Side-chain swaps in a minibinder against a (2Fe-2S) ferredoxin domain-containing protein

The target was a (2Fe-2S) ferredoxin domain-containing protein from Bradymonadales.

Target sequence: MKPVDTSFCLAHLLVCVNERHGSSLPSCANKDAEAIYQRLRDWIEAHGMLSRIWLTRTGCLGWCHVQGTTVAIYPQNIWYRALTLEDCDRLIAEHLEPLLR

Starting binder sequence: GNYLYRMEEYFDKIKKYLKKGKLKKAVKVMDELMKDLKKEDPKLFALVVKDLKGPENEKLVKRAKKDPEAMKMLAGMIERLIFHQ

Computed backbone of the complex, before any changes:
């Protein structure tokens, strides 16, 4: 077991992209979750912050919702459920842009 | 790929030299690492360089040649970028 240094991480965004649904659940939720992930990834990469703002696709985070996905932000311990693609600009403005300083 | 095995060896050498207080040798190994990465995976090399020019990282990179703790942090950041792709 080898320790890693995590001190350079300013925020770790956990994005649920894998909802376990039967055939009756809309596939659009899964498509939006991946689009949400990619929107956040594109912003982080464009600002040269991939080493500082970590982004991870996850399975269920325990706050599933039919209207959108779950995003958690650590170490801040900020949680959103029902997050849509439209919410990404707001999340970026409120939680990511301040980290550029 | 086989070059990822060499990347692990570079990072192990950097950590050993920093523990022994040999910053100049650690810097030299980092330079060799970056040249090898550029040759073996130019796309990943470009991604790493772009990130190191980011607003939080420029100061760290400038300090790393003079500060063993800055070099240790820089090495960890690059290691994660390489292996988390």
């Amino acid at each position: 077991m080898k320790p890693v240094d995590t001190s350079f991480c300013l925020a770790h965004l956990l994005v649920c992209v894998n909802e376990r649904h039967g055939s009756s659940l809309p596939s659009c939720a899964n498509k939006d979750a991946e689009a949400i992930y990619q929107r956040l990834r594109d912003w982080i990469e464009a600002h040269g912050m991939l080493s500082r703002i970590w982004l991870t696709r996850t399975g269920c985070l325990g706050w599933c919702h039919v209207q959108g996905t779950t995003v958690a932000i650590y170490p801040q311990n900020i949680w959103y459920r029902a997050l849509t693609l439209e919410d990404c600009d707001r999340l970026i403005a409120e939680h990511l842009e301040p980290l550029l300083r | 790929g086989n070059y990822l095995y060499r990347m692990e060896e570079y990072f192990d050498k950097i950590k050993k030299y920093l523990k022994k207080g040999k910053l100049k040798k650690a810097v030299k190994v980092m330079d060799e690492l970056m040249k090898d990465l550029k040759k073996e995976d130019p796309k990943l090399f470009a991604l790493v360089v772009k990130d190191l020019k980011g607003p939080e990282n420029e100061k760290l990179v400038k300090r790393a040649k003079k500060d063993p703790e800055a070099m240790k942090m820089l090495a960890g950041m690059i290691e994660r970028l390489i292996f988390h792709q």

All structures and binding effects described here were predicted from computer models of the interface, and none was measured.

Round 1. K50I probably made no real difference to predicted affinity. Lys50, in the binder's third helix, had only grazed the target's Glu45, Ala46 and Gly48, and isoleucine made no lasting contact. Trading a flexible, charged side chain for a branched hydrophobic one apparently mattered little at this peripheral site, and the starting design remained the parent sequence.

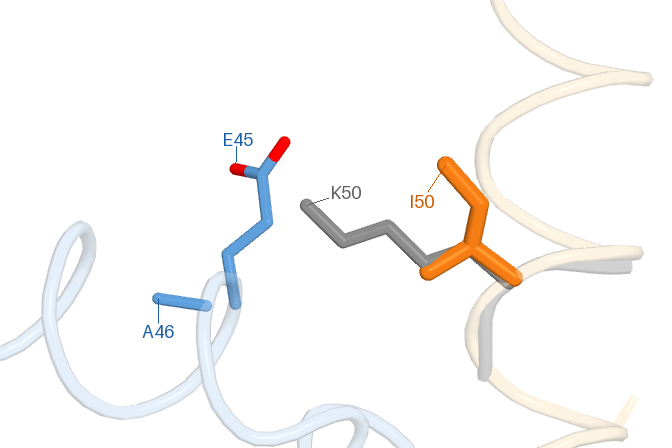
K50I near target Glu45 and Ala46, with the old side chain in gray, the new one in orange and target residues in blue. Throughout, dashed lines are the polar contacts of just the one model drawn; the description keeps to bonds found in a majority of the models.

Round 2. The computed verdict on E56D was neutral. Glu56, in the loop after the binder's third helix, had rested against target Arg52, which the shorter aspartate scarcely reached. That contact seemed to contribute little, since loosening it while keeping the negative charge had no clear cost. The swap was not kept.

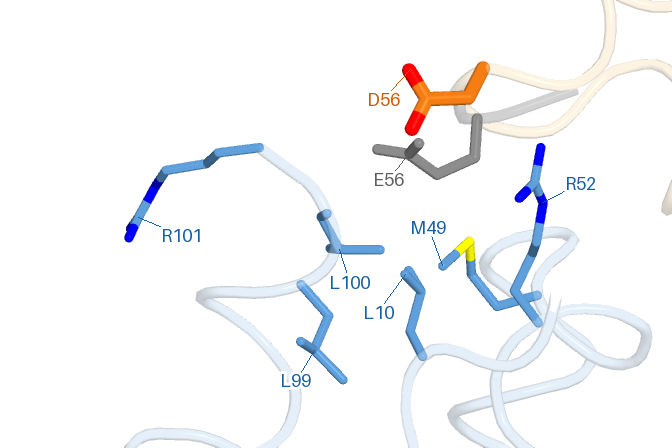
E56D with target Leu10, Met49, Arg52 and Leu99 to Arg101.

Round 3. M77P and R80Y, made together in the binder's fifth helix, were predicted to strengthen binding. Met77 had lain against target Phe8 and Ser51, and proline retained only Phe8. Arg80 had contacted target Trp54 alone, whereas tyrosine reached Phe8, Ser51 and Trp54. Binder Glu56 also gained a salt bridge to target Arg52. An aromatic ring plausibly suited a patch bearing two aromatic residues, but the gain could not be assigned to either swap alone. Both entered the parent sequence.

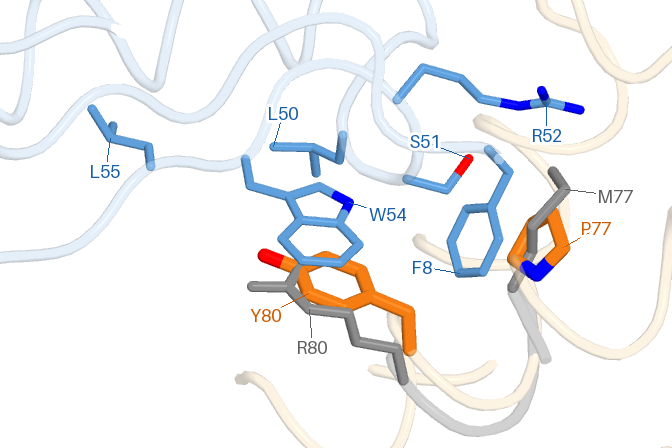
M77P and R80Y with target Phe8, Leu50, Ser51, Arg52, Trp54 and Leu55.

Round 4. The E56K form of the binder was predicted to grip the target far more tightly. Glu56 had lain against target Leu10 and Arg52, forming a salt bridge with the latter. Lysine gave up the bridge but stayed against both residues, added target Met49, and hydrogen-bonded to the backbone of Leu99 and Arg101 at the target's C-terminus. Binder Lys50 also settled against target Glu45. Lysine's long hydrocarbon stem probably suited the nonpolar residues, while its amine could donate hydrogen bonds to backbone oxygens, as neither acidic side chain could. E56K was carried forward.

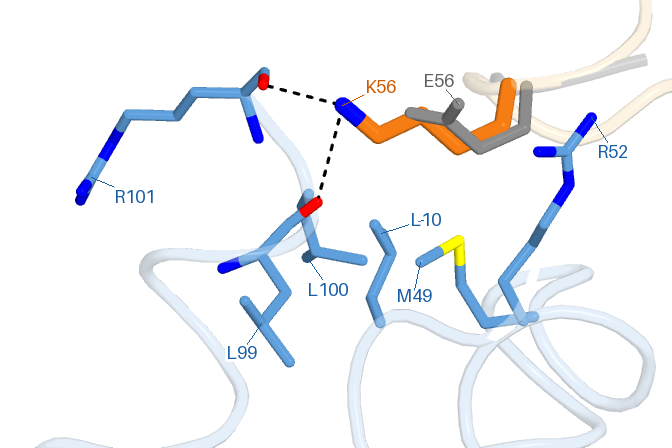
E56K with target Leu10, Met49, Arg52 and Leu99 to Arg101.

Round 5. P55D read as a large loss in predicted affinity. Pro55, in the same binder loop, had nestled against target Met49 and Leu100. Aspartate left Met49 and only brushed Leu100, and the neighbouring binder Lys56 lost its contact with target Leu10. A carboxylate was presumably a poor partner for these hydrophobic side chains, and removing proline may also have loosened the loop. The parent sequence kept Pro55.

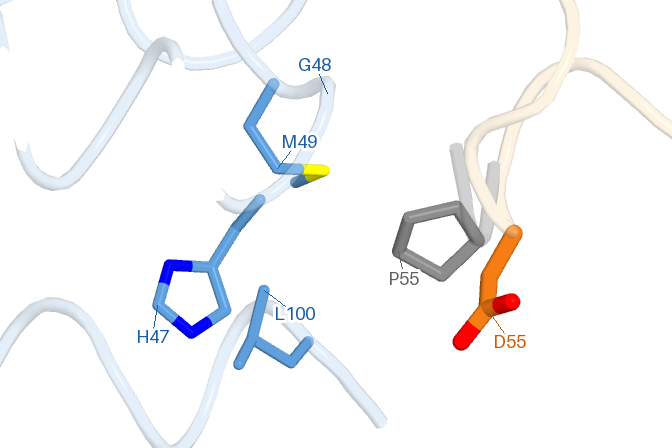
P55D with target His47, Gly48, Met49 and Leu100.

Round 6. For P55K, the computed verdict was a large loss. In place of proline's close fit against target Met49 and Leu100, lysine made only glancing contact with Leu100 and Arg101. Since both charges had fared badly, the likelier cause was the loss of a compact, nonpolar ring that also restrained the backbone. The swap was discarded.

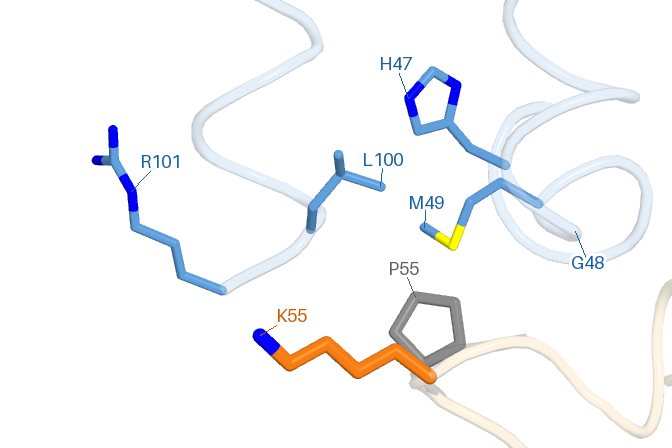
P55K with target His47, Gly48, Met49, Leu100 and Arg101.

Round 7. L47I, in the binder's third helix, left predicted binding essentially as it was. Leu47 had leaned on target Leu50, while isoleucine lightly touched Arg41, Glu45 and Leu50. The position evidently tolerated a change in branching, perhaps because size and hydrophobicity were preserved. The parent sequence was unchanged.

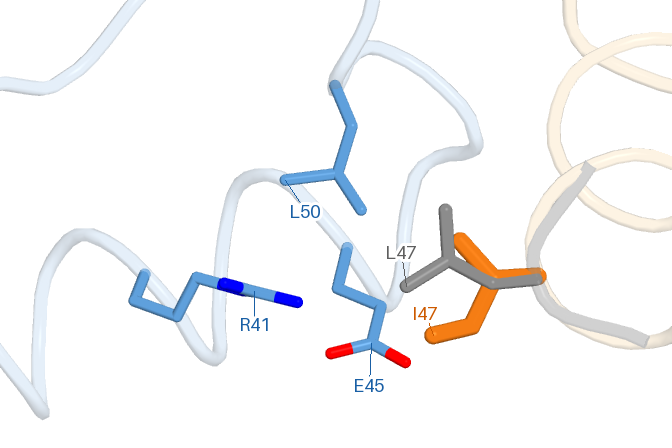
L47I with target Arg41, Glu45 and Leu50.

Round 8. The L60A form was expected to hold the target less tightly. Leu60, in the binder's fourth helix, had only skimmed target Arg52, and alanine had no stable contact. Binder Lys56 gained a hydrogen bond from its own backbone to target Arg52 but lost the one to the backbone of target Leu99. The leucine may therefore have acted indirectly, its bulk helping to position the nearby loop. Leu60 was retained.

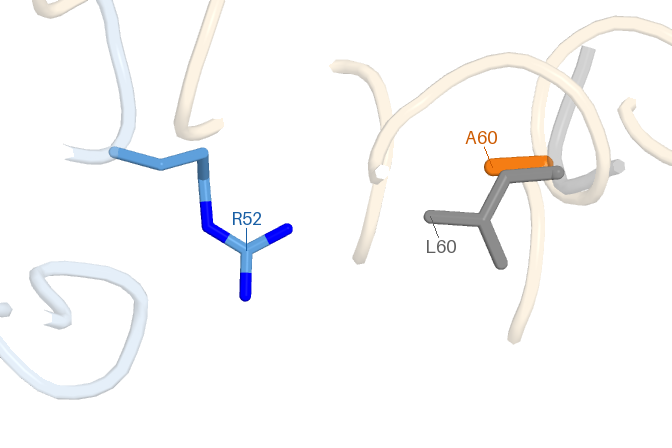
L60A with target Arg52.

Round 9. E8S most likely had no real effect on modelled affinity. Neither glutamate nor serine at this position in the binder's first helix contacted the target consistently, so removing the charge presumably left the interface undisturbed. The swap was not adopted.

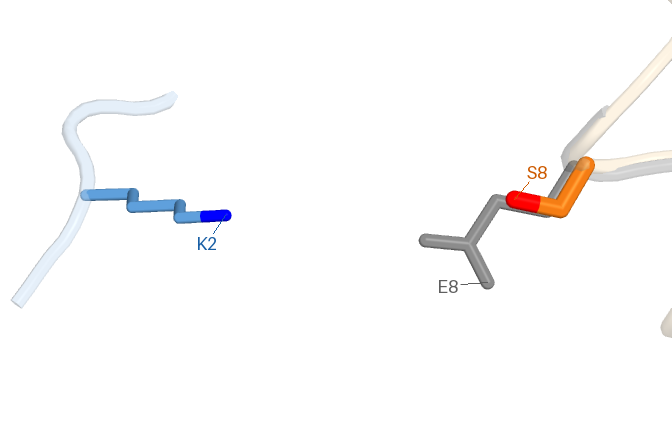
E8S with target Lys2.

Round 10. Y80T was judged a large loss in computed binding. Binder Tyr80 had spanned target Phe8, Ser51 and Trp54, but threonine reached only Trp54. A new contact between binder Leu47 and target Glu45 did not compensate. Threonine offered a hydroxyl, as tyrosine had, but was probably too short to cover the aromatic patch. Tyr80 stayed in the parent sequence.

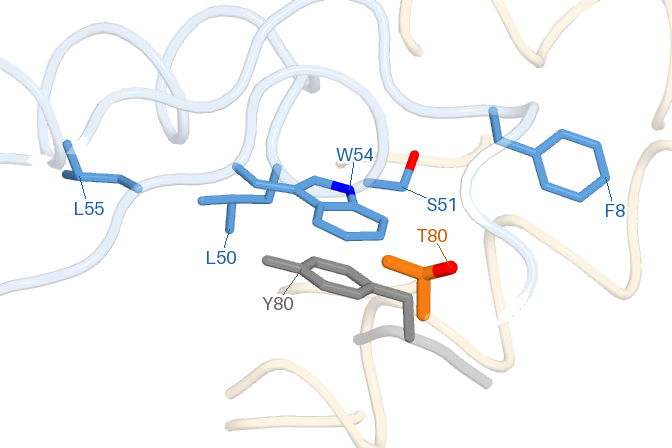
Y80T with target Phe8, Leu50, Ser51, Trp54 and Leu55.

Round 11. L81F, in the binder's fifth helix, was predicted to weaken binding greatly. Phenylalanine met the same target residues as leucine, Leu50 and Ser51, but the surrounding contacts shifted. Binder Pro77 gained target Arg52, while binder Leu47 parted from target Leu50 and binder Lys50 from target Glu45. The larger ring may have crowded the site and pushed the third helix away from the target. The swap was rejected.

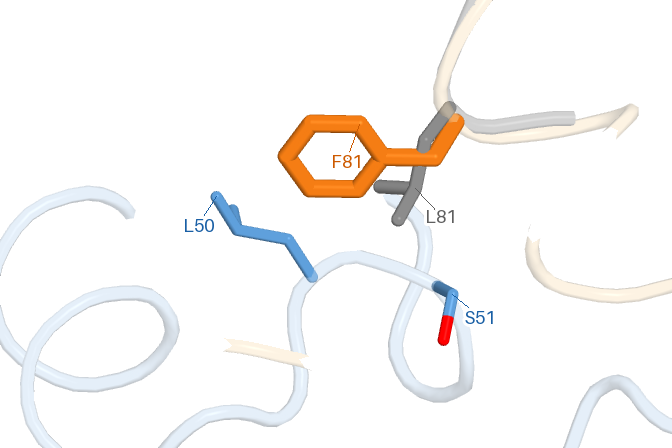
L81F with target Leu50 and Ser51.

Round 12. The P77Q form bound less tightly in the prediction. Binder Pro77 had contacted only target Phe8, whereas glutamine also lay against Ser51 and hydrogen-bonded to it. Elsewhere, binder Asp51 gained contact with target Leu50, binder Met73 with target Phe8, and the backbone of binder Lys56 bonded to target Arg52. However, Lys56 lost its bond to the target's Leu99 backbone, as it had with L60A, and binder Lys50 left target Glu45. The longer, polar side chain may have shifted the binder's seating at a cost that the new contacts could not repay. Pro77 was kept.

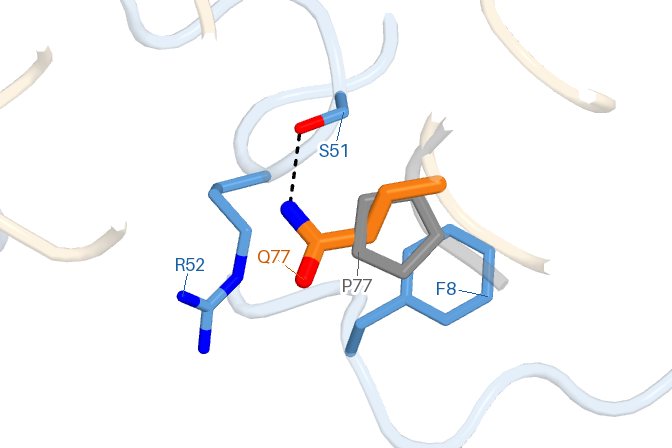
P77Q with target Phe8, Ser51 and Arg52.

Round 13. Y80M amounted to a probable loss in predicted affinity, though a smaller one than Y80T. Methionine reached the same target residues as tyrosine, Phe8, Ser51 and Trp54, so the contacts alone did not explain the result. One reading was that reach mattered and that a flat, rigid ring also fitted the aromatic patch better than a flexible chain. The parent sequence again kept Tyr80.

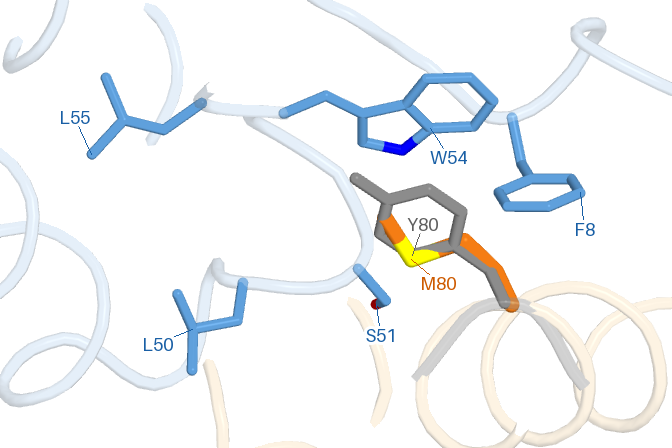
Y80M with target Phe8, Leu50, Ser51, Trp54 and Leu55.

Round 14. The computed verdict on L81V was a gain. Valine preserved leucine's contacts with target Leu50 and Ser51, while binder Tyr80 now reached target Leu50 and binder Leu47 reached target Glu45. Taken with L81F, this suggested a tight space in which a smaller hydrophobic side chain let its neighbours approach the target more closely. L81V joined the parent sequence.

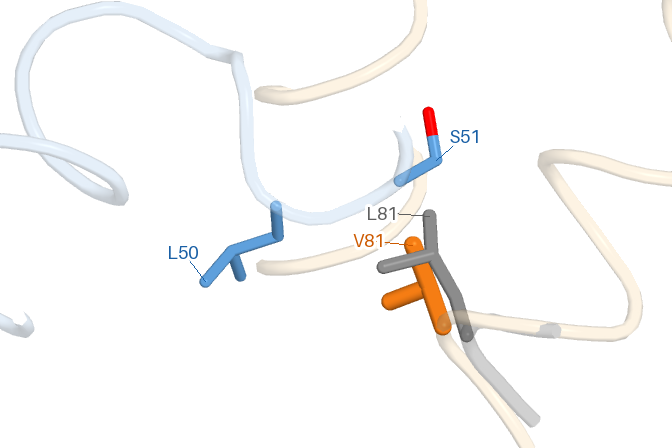
L81V with target Leu50 and Ser51.

Round 15. M30L and M71A, made together in the binder's second and fifth helices respectively, left modelled binding about the same. Neither position engaged the target steadily before or after. Binder Leu47 lost its contact with target Leu50, and binder Asp51 lost its hydrogen bond to the target's Met49 backbone, but neither loss carried an evident penalty. The pair was not taken forward.

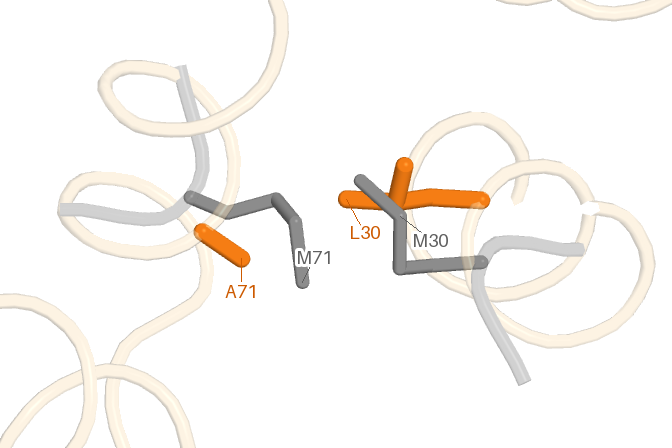
M30L and M71A, with no target residue close enough to be drawn.

Round 16. The K66T form was predicted to grip the target about as tightly as the parent sequence. Position 66 lay in a binder loop away from the target, where neither lysine nor threonine made a persistent contact, which probably explained why length and charge mattered little. The swap was not kept.

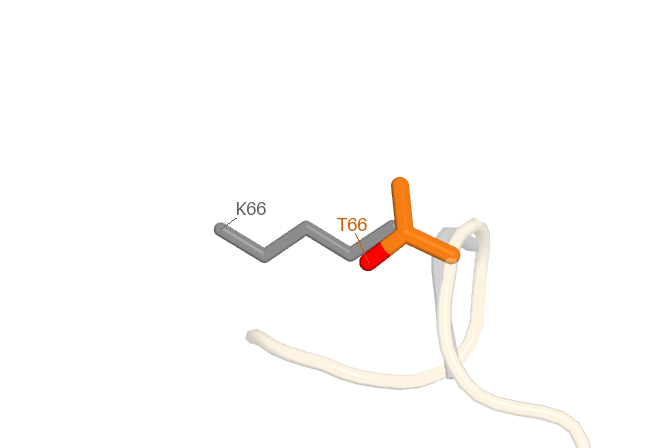
K66T, with no target residue close enough to be drawn.

The best design overall came from round 14 and carried E56K, M77P, R80Y and L81V. It was predicted to bind far better than the starting design, and its interface was modelled with confidence.

Final binder sequence: GNYLYRMEEYFDKIKKYLKKGKLKKAVKVMDELMKDLKKEDPKLFALVVKDLKGPKNEKLVKRAKKDPEAMKMLAGPIEYVIFHQ

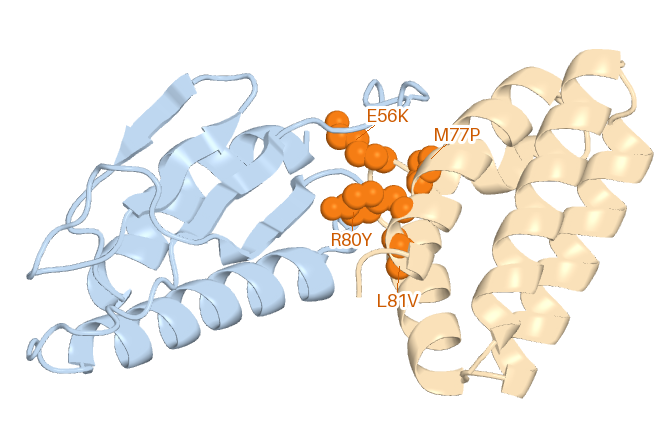
The final complex, with the target in pale blue, the binder in pale orange and the side chains that differ from the start as orange spheres.

The predictions favored a binder that held the target's Met49 to Arg52 loop and covered the patches flanking it. In the final model, binder Asp51 hydrogen-bonded to target Ser51 and to the backbone of Met49, Leu50 and Ser51, binder Asn57 to target Arg52, and binder Gln85 to target Arg41. These polar residues were never varied, so their importance was untested. Binder Leu47 lay against target Glu45 and Leu50, and binder Lys50 formed a salt bridge with Glu45, although isoleucine had been tolerated at each position in earlier parent sequences.

On one flank, the predictions favored proline at binder position 55, against target Met49 and Leu100, and lysine at 56, long enough to cross Leu10 and Met49 and bond to the target's C-terminal backbone. On the other, they favored proline over glutamine at binder position 77, against target Phe8, an aromatic tyrosine at 80, across Phe8, Leu50, Ser51 and Trp54, and a small hydrophobic valine at 81, against Leu50 and Ser51. They disfavored either charge at binder position 55, an acidic residue at 56, trimming Leu60 to alanine, a short or flexible replacement for Tyr80, and added bulk at 81, while the swaps away from the interface brought no predicted benefit.